Designing a minibinder against CyaY

The starting design is a 94-residue helical minibinder that lays its first two helices across a sheet of strands on its target, the iron-sulfur cluster assembly protein CyaY from Paraferrimonas. Every structure and binding outcome here is a computer model's prediction, not a measurement.

Target: MTDSEFHQVADDFMNRVEHAIDSNELDIDVDRSGNVMTLEFDDGGQLVLNKQEPLHELWLASKLGASHYQYRGDNKDWFDERNQITLDVVLIDMVDKLSGEALDLS

Starting design: SSEEDEAVEKLIKKKKEMIKVLRSMADQVKASKKKKSKKEKLLVEFALWWAKFLMDEIEDLREKHPKFSDEIDELIRELEDILEELEELKEELN

Backbone model:
């Protein structure tokens, strides 16, 4: 995977998250600056998704925990090899636990 | 086996690269002492969450592969220094 390909698939995922928040009218403030996407919730809690170019990874963190994901081209998803789980599932779970909002990434 | 050892060395190399990313983030916050902005507070918090989880991953790696303990202990020491710096920055900003 090239750096350009990494940014394309990472930006596509971040665009999909932002679109889902907007189209479902979720009460979540989204900020994107360079490699960082921040979700801020009503109580001031935050979830951060960050592009890590040297590793071709997406890094996810909040007060609930942190995890990192590599892109699987065949599945077209972001996968955590250590925990054997997709970024979609973990992100949906974290947003639910941090805000009670139902994020639909389908 | 030598294939197993190569896989572990690749994991260790990856953890080293992750530590370099965290060091860069800590250095970025230290260099930007002009203001206690919301962005600087968030960067410190994010780096702290990550450093704690990376420590857990490295300790698991050490437990599973005691043959590599000397090499992994160097990573743990560097990450402990980063954690201490980040905790001090967090206290300073709050």
């Amino acid at each position: 995977m090239t750096d350009s390909e990494f940014h394309q698939v990472a930006d596509d995922f971040m665009n999909r998250v932002e679109h889902a928040i907007d189209s479902n009218e979720l009460d979540i403030d989204v900020d994107r600056s360079g490699n960082v996407m921040t979700l801020e919730f009503d109580d001031g809690g935050q979830l951060v998704l960050n592009k890590q170019e040297p590793l071709h990874e997406l890094w996810l963190a909040s007060k609930l925990g942190a995890s990192h994901y590599q892109y699987r081209g065949d599945n077209k998803d972001w996968f955590d090899e250590r925990n054997q789980i997709t970024l979609d599932v973990v992100l949906i779970d974290m947003v639910d636990k941090l805000s009670g909002e139902a994020l639909d990434l389908s | 086996s030598s294939e197993e050892d190569e896989a572990v060395e690749k994991l260790i190399k990856k953890k080293k690269e992750m530590i370099k990313v965290l060091r860069s983030m800590a250095d970025q916050v230290k260099a930007s002492k002009k203001k206690k902005s919301k962005k600087e507070k968030l960067l410190v918090e994010f780096a702290l969450w990550w450093a704690k989880f990376l420590m857990d991953e490295i300790e698991d790696l050490r437990e599973k592969h005691p043959k590599f303990s000397d090499e992994i202990d160097e990573l743990i020491r560097e990450l402990e220094d980063i954690l201490e710096e980040l905790e001090e920055l967090k206290e300073e900003l709050n």

On binder helix 1, M18, V21 and L22 gather around the target's W59, with M18 also reaching target H68. Binder E17 rests against target L55, and binder K14 forms a salt bridge with target E57.

Helix 2 runs from a salt bridge between binder K38 and target E40 to the binder's own E57, which hydrogen-bonds to target H68 and pairs with target R82. In between, binder L42, F46, W49, W50 and F53 cover a target surface stretching from T38 and V48 to A66 and H68. Each mutant is made from the running best and compared with it.

The first mutant, V21→I in helix 1, is predicted to bind about as well as the start. Valine meets only target W59, whereas isoleucine, one carbon longer, also reaches Q52, P54 and L55. The wider contact brings no clear benefit in this design, and the mutation is not kept.

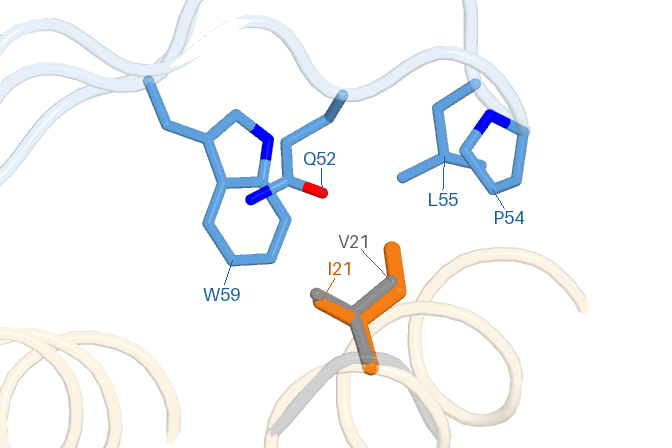
V21→I beside target Q52, P54, L55 and W59, with the old side chain in gray, the new one in orange and target residues in blue. Here and below, any dashes link polar atoms that lie close in one sampled model; the discussion ignores those that don't recur across predictions.

S2→P, at the beginning of helix 1, leaves predicted binding essentially unchanged. Neither serine nor proline keeps in touch with the target. Proline is generally tolerated at the start of a helix, where its missing backbone NH costs little. Serine stays.

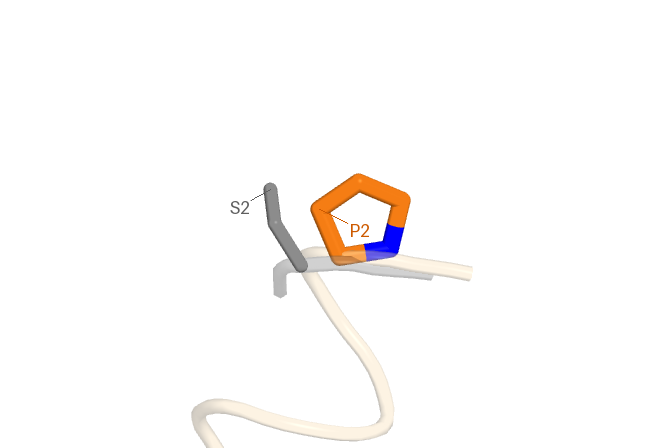
S2→P, with no target residue near enough to be drawn.

With L42→Y in helix 2, the design is a poorer predicted binder. Leucine lies against target T38 and V48. Tyrosine keeps T38 but trades V48 for Q46, and the hydrogen bond from binder E57 to target H68 disappears. The long, flat ring may fit this spot less well than a compact branched chain.

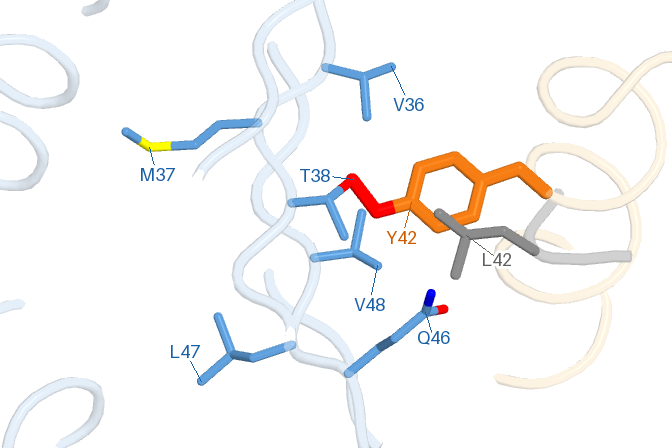
L42→Y with target V36, T38, Q46, V48 and their neighbors.

M18→L in helix 1 is predicted to destabilize the complex severely. Leucine touches target W59 and H68 just as methionine does. Elsewhere, binder V21 gains target Q52, but binder K15 comes close to the like-charged target R82, and binder E57 loses its hydrogen bond to H68. One inference is that slender, flexible methionine settles here in a way that branched leucine cannot.

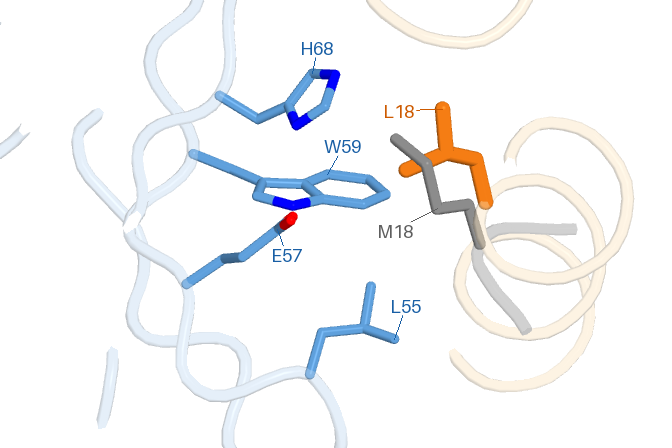
M18→L among target L55, E57, W59 and H68.

K15→I, also in helix 1, is predicted to bind far more weakly. The lysine only grazes target H68, and isoleucine has no lasting contact with the target. The hydrogen bond between binder E57 and H68 is again missing. An indirect disturbance is possible, but the contacts at position 15 do not explain so large a drop.

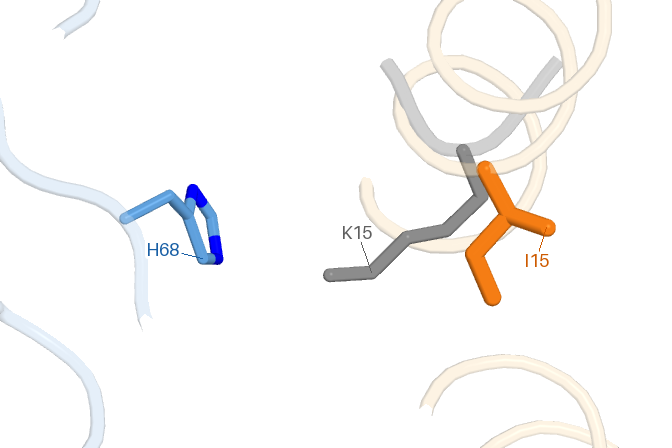
K15→I near target H68.

One residue earlier, K14→F underperforms by a wide margin in silico. Lysine forms a salt bridge with target E57, while the phenylalanine mutant cannot be placed reliably on the target, so its contacts are unknown. An uncharged ring cannot pair with a carboxylate, and losing that pairing is a plausible cause.

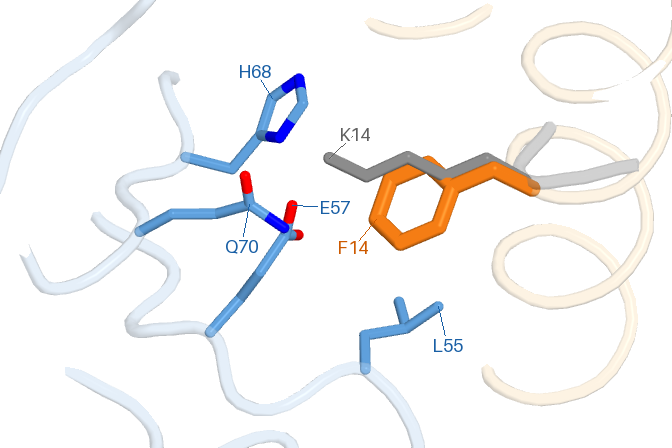
K14→F laid onto the earlier design's pose, with target L55, E57, H68 and Q70.

L42→F in helix 2 is predicted to diminish binding sharply. Where leucine meets target T38 and V48, phenylalanine keeps V48 and exchanges T38 for V36. Since tyrosine also fares poorly, ring shape seems a likelier problem than tyrosine's hydroxyl, though the contacts do not show why phenylalanine costs more.

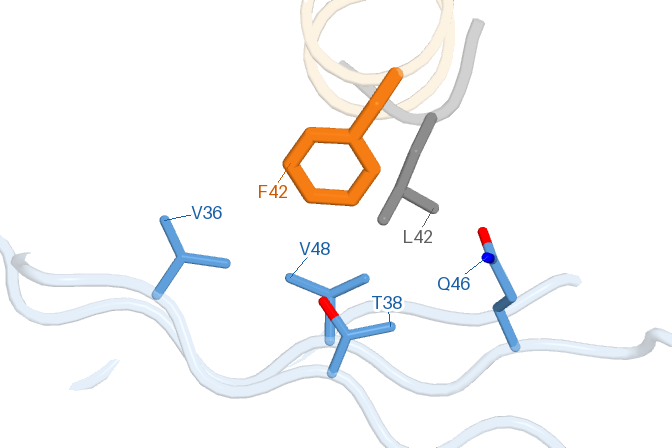
L42→F with target V36, T38, Q46 and V48.

The mutant carrying K38→L in helix 2 is a much poorer predicted binder. The salt bridge to target E40 is gone, leucine finds no regular partner, and the hydrogen bond from binder E57 to target H68 is lost as well. This acidic spot probably needs the reach and positive charge that lysine supplies. The starting design remains the running best.

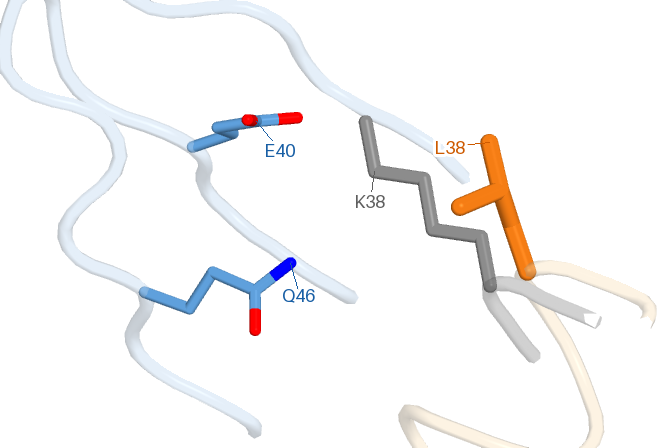
K38→L near target E40 and Q46.

F53→A, further along helix 2, is predicted to boost binding. Phenylalanine lies over target G65 and A66, and alanine retains only A66. These small target residues leave the backbone close to the surface, so a large ring may hold the helix off where a methyl group lets it settle. Alanine also favors helix formation. This mutant becomes the running best.

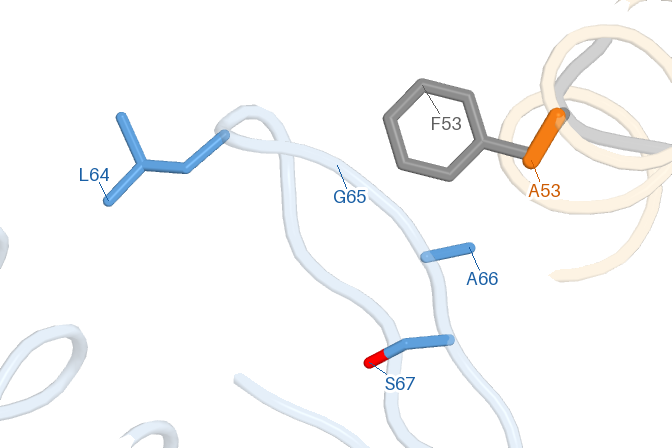
F53→A facing target L64, G65, A66 and S67.

On that background, D56→F in helix 2 makes no appreciable difference in silico. Aspartate only brushes target R82, whereas phenylalanine lies against it. An aromatic ring can interact well with arginine, but that gain may merely offset the loss of a negative charge nearby. The mutation is not carried forward.

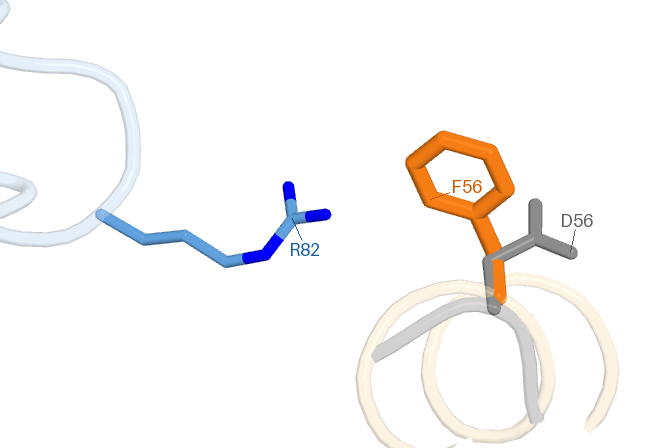
D56→F beside target R82.

L42→A in helix 2 is predicted to bind more weakly. In the running best, leucine contacts target T38, Q46 and V48, while alanine manages only a glancing touch on Q46. Alanine probably leaves this patch uncovered. Together with the aromatic mutants, it suggests that the site prefers a medium-sized aliphatic side chain.

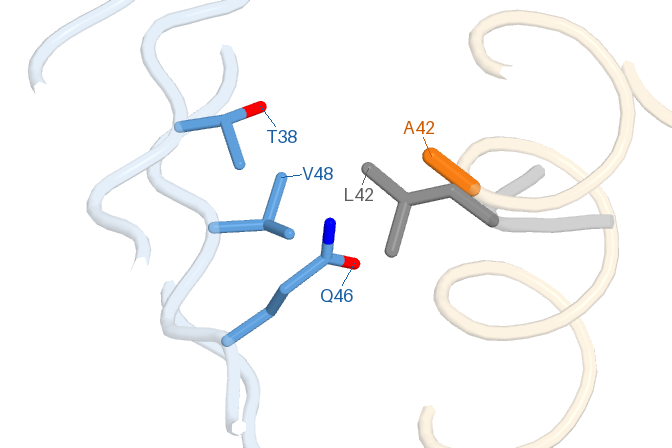
L42→A with target T38, Q46 and V48.

M18→E in helix 1 is predicted to diminish binding greatly. Glutamate preserves methionine's contact with target W59 and makes a hydrogen bond to H68, but it brings a negative charge close to target E57. Repulsion and the cost of shielding a charge from water likely outweigh the new bond. Given the leucine result, the position appears sensitive to both shape and charge.

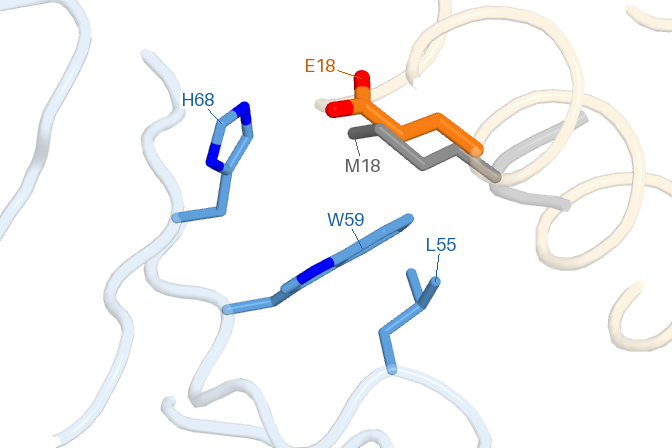
M18→E with target L55, W59 and H68.

V21→I in helix 1, now in the presence of A53, is predicted to stabilize the complex. Valine touches target W59 alone, and isoleucine extends to Q52 and L55 as well, presumably covering more of this largely nonpolar patch. The same mutation was neutral in the starting design, so its value seems to depend on context, although the contacts do not reveal why. The running best now carries A53 and I21.

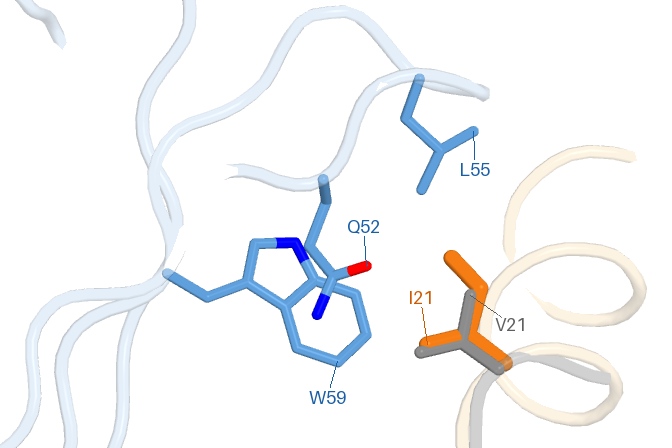
V21→I with target Q52, L55 and W59.

K10→A in helix 1 neither boosts nor diminishes predicted binding. Neither residue engages the target consistently, and although binder F46 loses contact with target W59, no clear penalty follows. Unlike K14 and K38, this lysine has no salt bridge with the target to lose. The running best is unchanged.

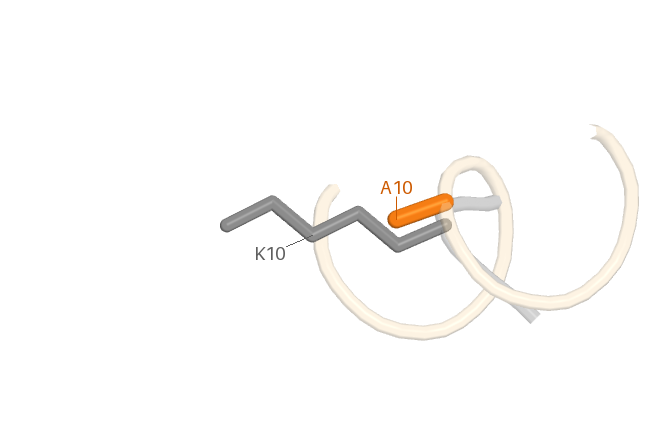
K10→A, with no target residue close enough to appear.

I21→A in helix 1 underperforms in silico. Alanine holds on to target W59 but gives up isoleucine's contacts with Q52 and L55. Binder L22 and M25 pick up contact with W59, and binder K39 gains a hydrogen bond to target S33, yet these do not compensate. With A53 present, isoleucine beats both smaller residues, which suggests that reach matters here.

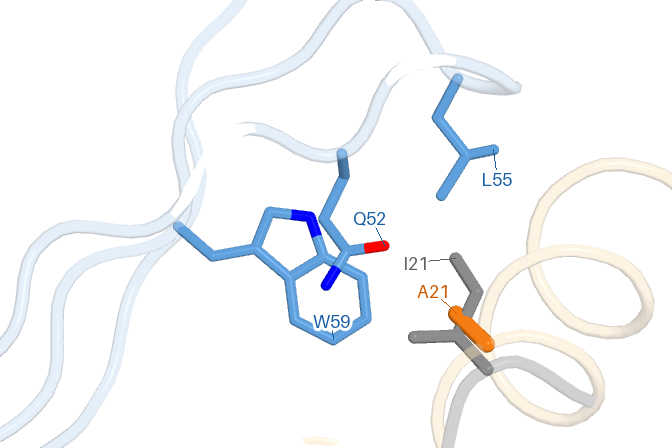
I21→A with target Q52, L55 and W59.

The mutant with E17→I, a turn earlier on helix 1, is a comparable predicted binder. Glutamate and isoleucine both rest against target L55. The carbon portion of glutamate may already supply what this contact needs, leaving little for a more hydrophobic residue to add. Glutamate is retained.

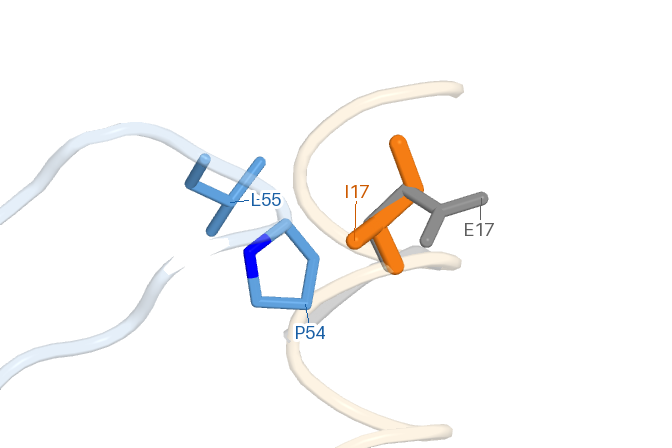
E17→I beside target P54 and L55.

W50→N in helix 2 is predicted to bind more tightly. Tryptophan spans target W59, A66, S67 and H68, while asparagine keeps just W59 and A66, and binder I21 now reaches target P54. No hydrogen bond from asparagine to the target is evident, so the gain may come from removing bulk and letting the helices seat better. The mutation is kept.

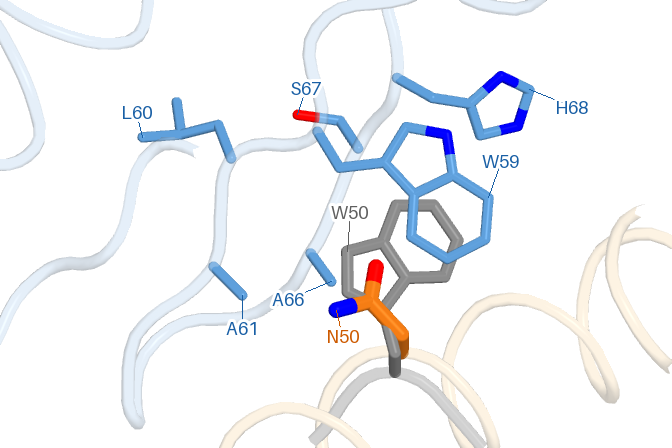
W50→N with target W59, A61, A66, H68 and their neighbors.

The best design overall combines F53→A, V21→I and W50→N. It is a far better predicted binder than the start, and its interface is modelled with confidence.

Final design: SSEEDEAVEKLIKKKKEMIKILRSMADQVKASKKKKSKKEKLLVEFALWNAKALMDEIEDLREKHPKFSDEIDELIRELEDILEELEELKEELN

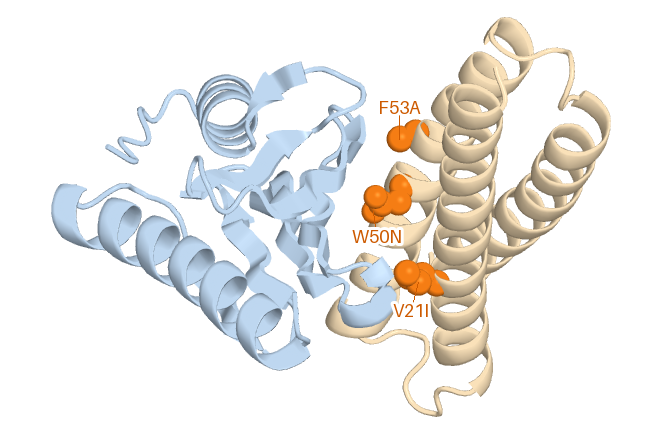
The whole final complex, with the target in pale blue, the binder in pale orange and the side chains that differ from the start as orange spheres.

Against this target, the predictions favor a mostly nonpolar center around target W59, flanked by complementary charges. On binder helix 1, that means flexible methionine at 18, between target W59 and H68, and isoleucine at 21, reaching toward P54 and L55. On helix 2, it means leucine at 42 over target T38, Q46 and V48, and smaller residues facing target A66, namely asparagine at 50 and alanine at 53. Lysines at binder 14 and 38 are favored opposite target E57 and E40, and lysine at 15 is worth keeping for reasons that remain unclear. Binder L22, F46, W49 and E57 also contribute contacts, though none was varied.

The predictions disfavor nonpolar replacements for those lysines, leucine or a negative charge at 18, aromatic rings at 42, and alanine at 21 or 42. They also favor leaving the large rings out of 50 and 53, where a side chain that touches less of the target gives tighter predicted binding.